Reading Mutations at a Polar, Charged Site: A Nanobody Against a Mayfly Cystatin Domain

A binder for this target must solve a mixed chemical problem. The site pairs a helix rich in acidic and amide side chains with a neighboring strand that carries more acid, and basic residues lie close by. Nonpolar surface is scarce. A binder therefore has to pack against what little there is, answer the charges with suitable partners, and avoid burying polar groups that are left without one.

The target is a cystatin domain-containing protein from the mayfly Cloeon dipterum, and the binder is a nanobody, a single antibody domain that makes contact mainly through three loops, CDR1 to CDR3. Every structure and every verdict here comes from computation; nobody has measured binding for any of these designs. Residues are numbered sequentially along each chain shown.

Target sequence: MSRVVCGGAAPARDASDEVQNVCDQVKPRVEQILGASLTQYRALKYRPQTVAGINYFVKVDTGNGNFLHLRIYKNLKGEVELSGLQEGKTELEEIEYFERHLNFD
Starting nanobody: EVQLVESGGGLVQAGGSLRLSCAASGFTGGIYKMYWYRQAPGKEREWVAAIESGGRTKYADSVKGRFTISRDNSKNTVYLQMNSLKPEDTAVYYCNVIAEVARGLYKAYWGQGTQVTVSS

Computed backbone of the complex, before any changes:
């Protein structure tokens, strides 16, 4: 009942195709940062956070035992940007809130 | 204004075929990626197929070998050829387009959908 919401994110849930679509929107930026094309890019788990819009914290399976955690901001106009990217995640690491660290103009 | 208009749905018997079209208009830049999604009653909307600007295609396992996505860039139109239809394919089919609206800022656009009903 009583939840300590670190950074205000809701509990982790299985990613839906809707969440996958949100991840797909930022995939070009993810690939740009990684310097690689991703043939596997499947959202597994995510945590939403209600702000003026929605923050999505998403665990993404990129294949070969490699996982990313993404922070994605969707504003009230439905426009989406990648606001954080953590590499080198393991299968068992749970998706959690992390501070934004990507800013783009 | 950006618009996506789906067409080509209808009632068809199992084993039959339909071809869906999605006409995209109002986009000022290139369309990055185009998708078909579907939503059956009482279920979440699910992905069906995708085609990238370079022509690479991908399909959900449930439709591989039966459905073919294609695009005509000259008409800003995407198609879904659906063969060997099954009752499980009954759904509203939605066109979805992802566009970069500013550097590093993306948006998904959705059509209103076209009904496909497959009778046994």
């Amino acid at each position: 009942m009583s939840r300590v919401v670190c950074g205000g994110a809701a509990p982790a849930r299985d990613a839906s195709d809707e969440v996958q679509n949100v991840c797909d929107q930022v995939k070009p930026r993810v690939e740009q940062i990684l310097g690689a094309s991703l043939t596997q890019y499947r959202a597994l788990k995510y945590r939403p956070q209600t702000v003026a819009g929605i923050n999505y914290f998403v665990k993404v399976d990129t294949g070969n035992g490699n996982f990313l955690h993404l922070r994605i901001y969707k504003n009230l106009k439905g426009e989406v940007e990648l606001s954080g990217l953590q590499e080198g995640k393991t299968e068992l690491e749970e998706i959690e809130y992390f501070e934004r660290h990507l800013n783009f103009d | 204004e950006v618009q996506l208009v789906e067409s080509g749905g209808g009632l068809v018997q199992a084993g039959g075929s339909l071809r869906l079209s999605c006409a995209a208009s109002g986009f000022t830049g290139g369309i990055y990626k185009m998708y078909w999604y579907r939503q059956a009653p009482g279920k979440e909307r699910e992905w069906v197929a995708a085609i990238e600007s370079g022509g690479r295609t991908k399909y959900a396992d449930s439709v591989k070998g039966r459905f073919t996505i294609s695009r005509d860039n000259s008409k800003n139109t995407v198609y879904l050829q659906m063969n060997s239809l099954k009752p499980e394919d009954t759904a509203v089919y939605y066109c979805n387009v992802i566009a970069e609206v500013a550097r590093g800022l993306y948006k998904a656009y959705w059509g209103q959908g076209t009904q496909v009903t497959v009778s046994s």

In the starting model, the target's helix contributes D17, E18, N21, D24, Q25, V26 and P28, and its strand contributes E79 and V80. From the binder's framework, R45 forms a salt bridge with target E18, Y37 hydrogen-bonds to N21, and W47 packs on D17. CDR3 supplies most of the rest. This design is the first parent.

The first candidate carries two CDR3 mutations, L105→I and Y106→D. In the parent, L105 packs on target E79, while Y106 packs on Q25, V26 and P28 and shares a backbone-to-backbone hydrogen bond with V80. The candidate is far inferior by the score, so the parent stays. The model finds no dependable placement for it, and new contacts cannot be read. A likely factor is that aspartate, small and charged, cannot replace the packing surface of an aromatic ring, though the change at 105 may contribute.

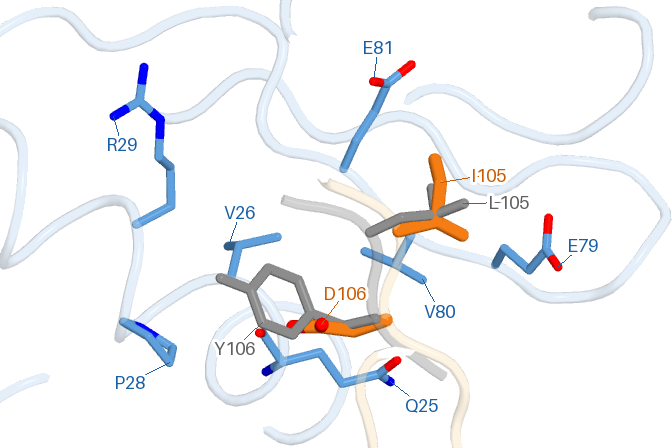
Binder mutations Y106→D and L105→I laid onto the earlier design's pose, with the old side chains gray, the new ones orange and target residues including Q25, P28, E79 and V80 blue. Dashes in these pictures mark polar contacts in a single prediction; the text goes by what most predictions agree on, which may be fewer bonds.

The next candidate combines G104→K and Y106→F, again in CDR3. G104 only grazes target V80 and E81; Y106 has the contacts just described. Predicted binding is essentially unchanged, and the parent is kept. F106 still packs on Q25 and P28 and keeps the backbone bond to V80, but loses V26. K104 now packs on target R29 and D105, and K107 gains packing on G78. Phenylalanine keeps the aromatic ring and lacks only the hydroxyl, which probably explains why so much of the packing survives.

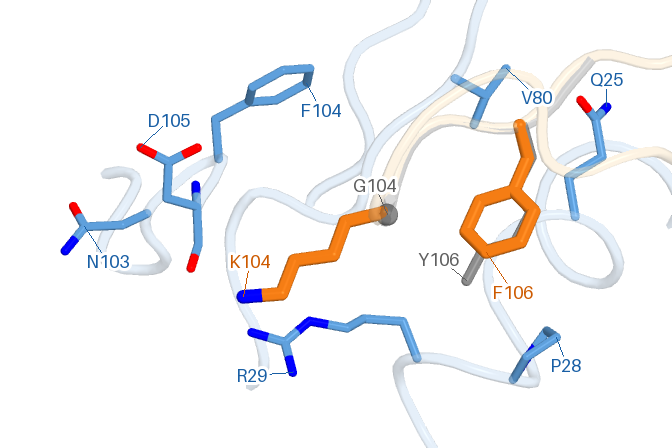
Binder mutations Y106→F and G104→K near target residues Q25, P28, R29, V80 and D105.

Now Y35→R in CDR1 is paired with Y106→I in CDR3. Y35 hydrogen-bonds to target D24, and Y106 holds its place against Q25, V26 and P28. The pair is predicted to be strongly harmful, and the parent remains. The modelled complex is too uncertain to show what R35 or I106 touches. Isoleucine is nonpolar but has no flat ring, which may matter at 106; the pairing leaves the blame unassigned.

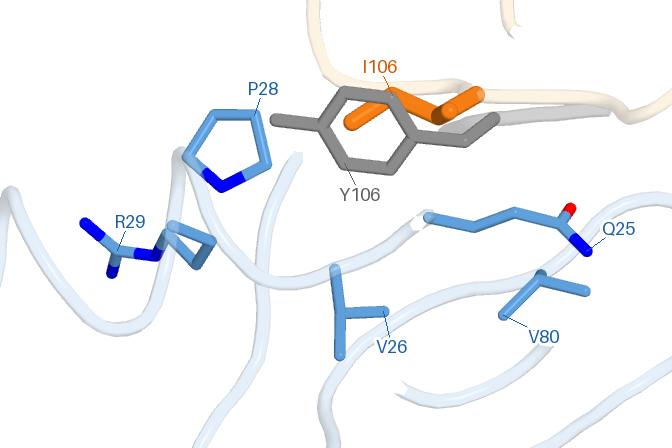
Binder mutation Y106→I laid onto the earlier design's pose, beside target residues Q25, V26, P28, R29 and V80.

Y106→I also appears in the following candidate, this time with R56→D in CDR2. R56 makes only marginal contact with target T39, whereas Y106 sits at the heart of the CDR3 interface. The modelled interaction gets much weaker, and the parent is retained. Once more there is no reliable pose to inspect. Because R56 touches so little, loss of the ring at 106 is the more natural suspect, but D56 also reverses a charge and cannot be cleared.

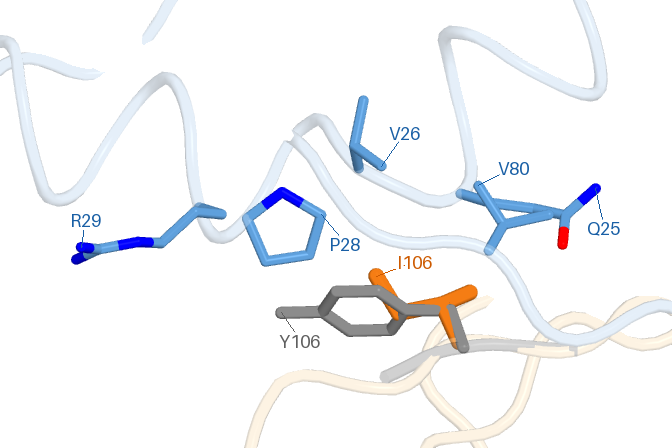
Binder mutation Y106→I laid onto the earlier design's pose, with target residues Q25, V26, P28, R29 and V80.

Two other CDR3 positions change next: L105→Q and K107→N. L105 packs on target E79, and the side chain of K107 hydrogen-bonds to the backbone of K77. By the score this candidate is far inferior, and the parent stands. Its contacts cannot be trusted. Asparagine is shorter than lysine and may not reach K77, while glutamine puts a polar group where a nonpolar one had packed; either change could be responsible.

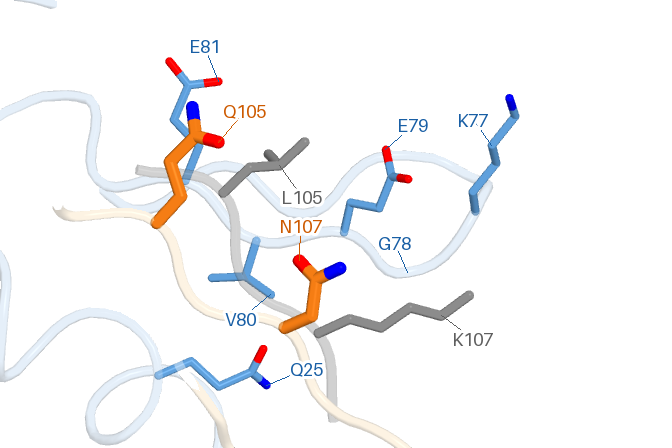
Binder mutations K107→N and L105→Q near target residues K77, G78, E79 and V80.

L105→Q returns with Y106→I. The parent's side chains at these neighboring positions cover target E79 on one side and Q25, V26 and P28 on the other. Predicted binding is greatly reduced, so nothing is carried forward. No confident arrangement emerges. The pair removes both a nonpolar side chain and an aromatic one, a plausible reason for the loss, without showing which counts for more.

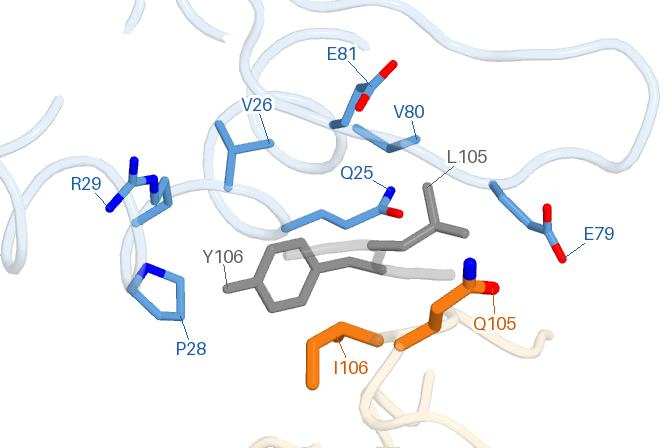
Binder mutations Y106→I and L105→Q laid onto the earlier design's pose, near target residues Q25, P28, E79 and V80.

Further along CDR3, K107→S is joined by A108→L. K107 bonds through its side chain to the backbone of target K77; A108 uses its own backbone to hydrogen-bond to Q25. The combination is predicted to be very harmful, and the parent is unchanged. The new contacts stay unresolved. Serine is much shorter than lysine, and leucine is bulkier than alanine, so lost reach, crowding or both may be at work.

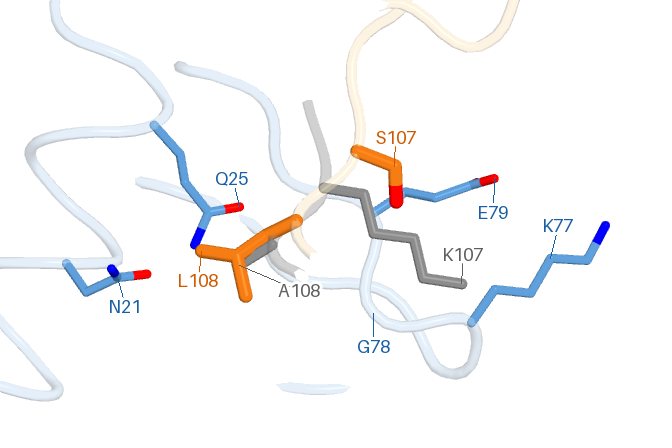
Binder mutations K107→S and A108→L laid onto the earlier design's pose, near target residues N21, Q25, K77 and E79.

Y35→R now comes with R56→Y. Y35 has its hydrogen bond to target D24, and R56 has only its slight touch on T39. The modelled interaction weakens sharply; the parent stays in place. Arginine's positive charge might look well matched to acidic D24, yet the model gives no settled pose in which to see such a pairing. The parent's contacts do not explain the size of the drop.

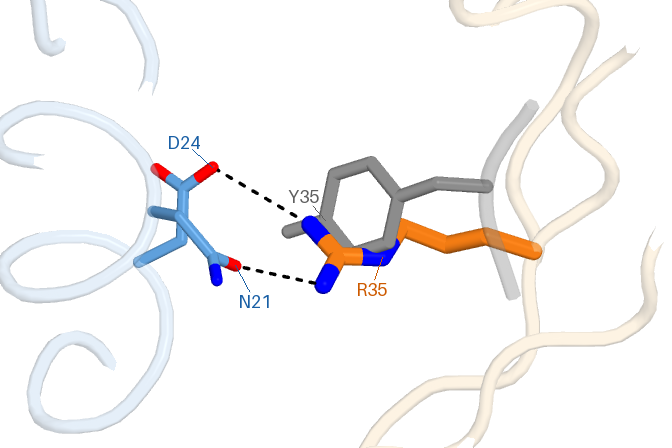
Binder mutation Y35→R near target residues N21 and D24.

Y32→R in CDR1 and V101→F in CDR3 make up the next candidate. Y32 packs on target P28, and V101 packs on E79. The score places the candidate far below the parent, which is kept. Neither replacement has a readable contact. P28 lies between K27 and R29 in the target's sequence, so a new positive charge may be unwelcome there, but the larger side chain at 101 is an equally open explanation.

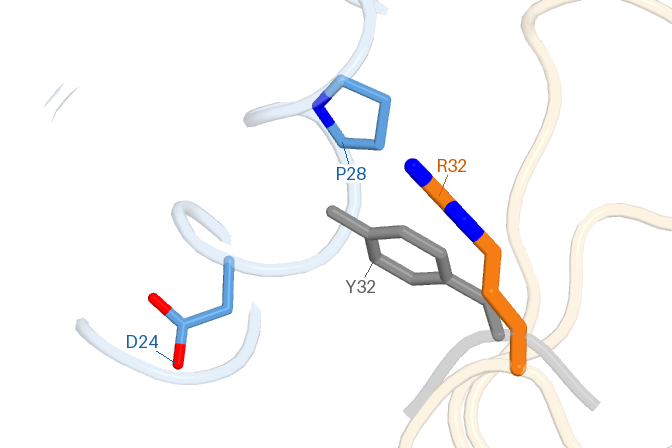
Binder mutation Y32→R laid onto the earlier design's pose, beside target residues D24 and P28.

The same CDR3 position takes a different residue in V101→I, accompanied by A99→S. V101 packs on target E79; A99 has no steady target contact. This candidate is superior by the score, a plain gain, and becomes the new parent with both mutations carried forward. I101 still packs on E79, and S99 still touches nothing. Elsewhere, Y106 now also packs on R29, and A108 on Q25. Isoleucine's slightly larger nonpolar side chain may favor this fuller packing, though the effect of A99→S is not separated.

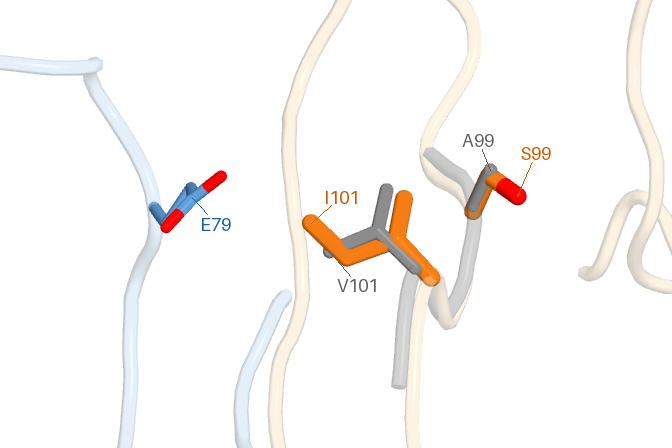
Binder mutations V101→I and A99→S, with target residue E79.

On this new parent, G54→S in CDR2 is combined with A102→S in CDR3. Neither original residue has a steady contact with the target. The pair is predicted to be harmless, with no real change, and the parent is not replaced. Both serines also remain without target contacts, which fits the flat result.

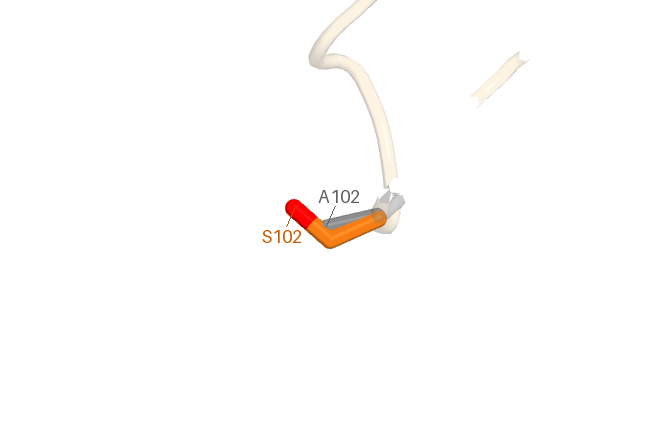
Binder mutation A102→S, with no target residue close enough to be drawn.

K33→L in CDR1 and K58→F in CDR2 follow. K33 sits near target K27, a pairing of like charges, and K58 just brushes T39. Predicted binding falls steeply, and the parent holds. Removing a lysine from beside another might be expected to help, so the result is a useful caution. With no dependable pose, the contacts offer no explanation.

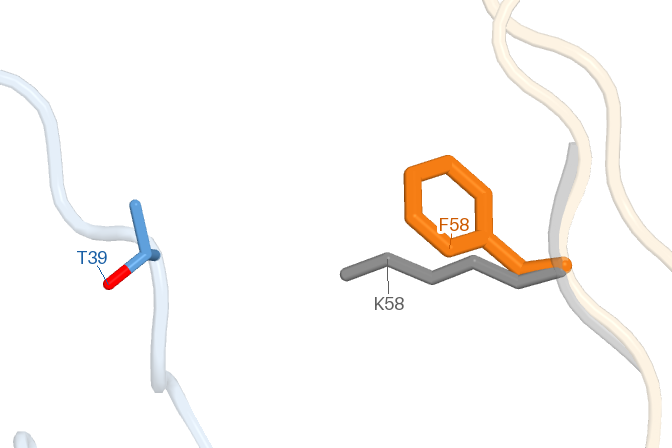
Binder mutation K58→F laid onto the earlier design's pose, near target residue T39.

The next candidate places two phenylalanines in CDR3, I101→F and Y106→F. I101 packs on target E79, while Y106 packs on Q25, V26, P28 and R29 and keeps its backbone bond to V80. The pair is predicted to be strongly harmful, so the parent remains. Here the pose is readable: F101 still packs on E79, and F106 loses only R29. However, L105 shifts its packing from E79 to E81, and A108 no longer packs on Q25. The bulkier ring at 101 may disturb its neighbors, but these modest changes do not fully account for so large a drop.

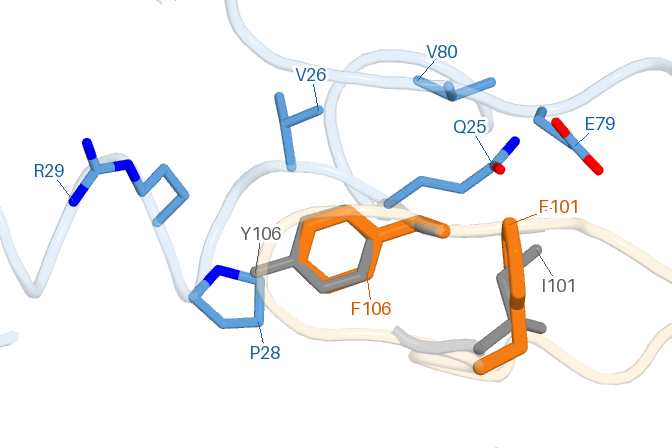
Binder mutations Y106→F and I101→F near target residues Q25, V26, P28, R29, E79 and V80.

Y106→K and K107→L come together next. Y106 provides the broad aromatic packing, and K107 the side-chain bond to the backbone of target K77. The modelled interaction becomes much weaker, and the parent is kept. The placement is again unreliable. Lysine has no ring and leucine cannot form a side-chain hydrogen bond, so both original roles are probably lost at once.

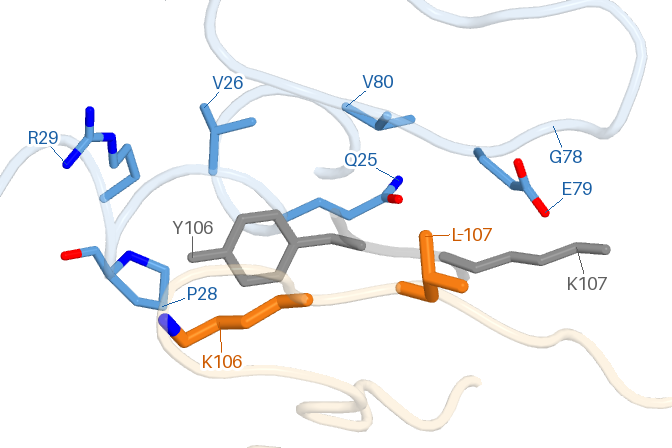
Binder mutations Y106→K and K107→L laid onto the earlier design's pose, near target residues Q25, P28, R29, G78 and V80.

Another candidate joins G29→F in CDR1 with K58→N in CDR2. G29 has no steady target contact, and K58 only skims T39. By the score the candidate is far superior, and it becomes the parent, carrying both mutations forward. Neither F29 nor N58 touches the target steadily. The one reported gain is elsewhere: framework residue E44 hydrogen-bonds to target S16. That single bond hardly explains a large improvement, and the two mutations are not separated.

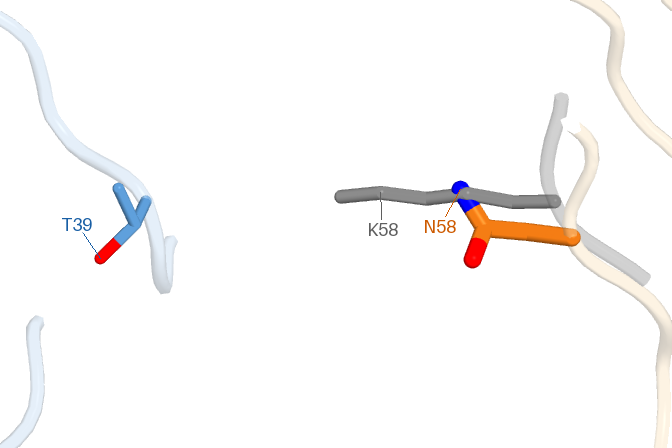
Binder mutation K58→N, with target residue T39.

I98→F and A108→L are then made on this parent, both in CDR3. I98 packs on target D24 and Q25; A108 packs on Q25 and hydrogen-bonds to it through its backbone. The candidate is far inferior by the score, and the parent stays. No trustworthy contacts replace the old ones. Both new side chains are larger, so crowding against the helix is a reasonable inference, with the share of each unknown.

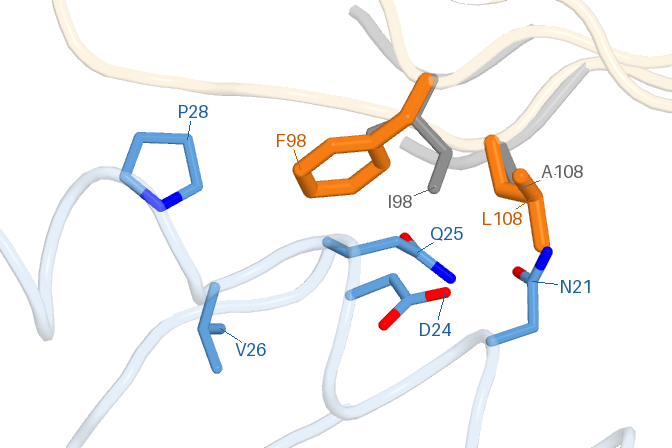
Binder mutations I98→F and A108→L laid onto the earlier design's pose, near target residues N21, D24, Q25, V26 and P28.

The best design is therefore the parent that carries G29→F, K58→N, A99→S and V101→I. Its score is far better than that of the starting nanobody, and its predicted interface is confident.

Final nanobody: EVQLVESGGGLVQAGGSLRLSCAASGFTFGIYKMYWYRQAPGKEREWVAAIESGGRTNYADSVKGRFTISRDNSKNTVYLQMNSLKPEDTAVYYCNVISEIARGLYKAYWGQGTQVTVSS

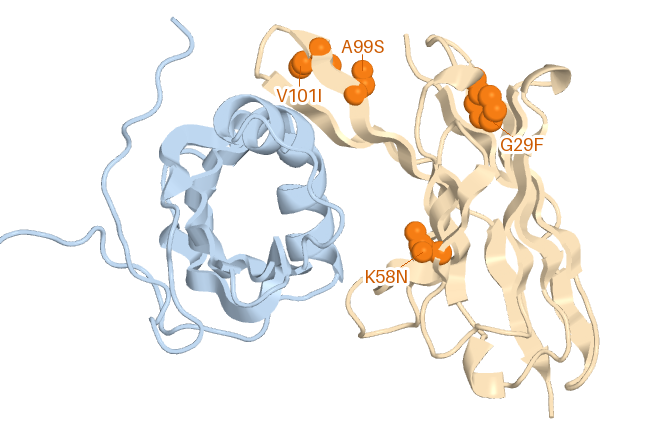
The whole final complex, with the target pale blue, the binder pale orange and the side chains that differ from the start shown as orange spheres.

What the predictions favor is a CDR3 that packs closely along both helix and strand. At 106 they favor an aromatic side chain: aspartate, isoleucine and lysine appear only in candidates that fall far behind, while phenylalanine is tolerated in one pairing but not in another. At 101, a compact branched side chain suits E79; isoleucine appears in the gain, and phenylalanine in two large losses. Leucine at 105, lysine at 107, alanine at 108 and isoleucine at 98 are best kept, since every candidate that changes them does much worse. Each of those changes came with a partner, however, so none is proven guilty alone.

In the framework, R45 answers acidic E18, Y37 and W47 engage N21 and D17, and E44 reaches S16. These positions were never varied, so their value is inferred from contacts only. The predictions advise against arginine at 32 or 35, shortened or nonpolar replacements for K107, and added bulk at 98, 101 or 108. They also leave a reminder: the largest gain came from G29→F with K58→N, two residues without steady target contacts, so a contact map alone does not reveal everything this target wants.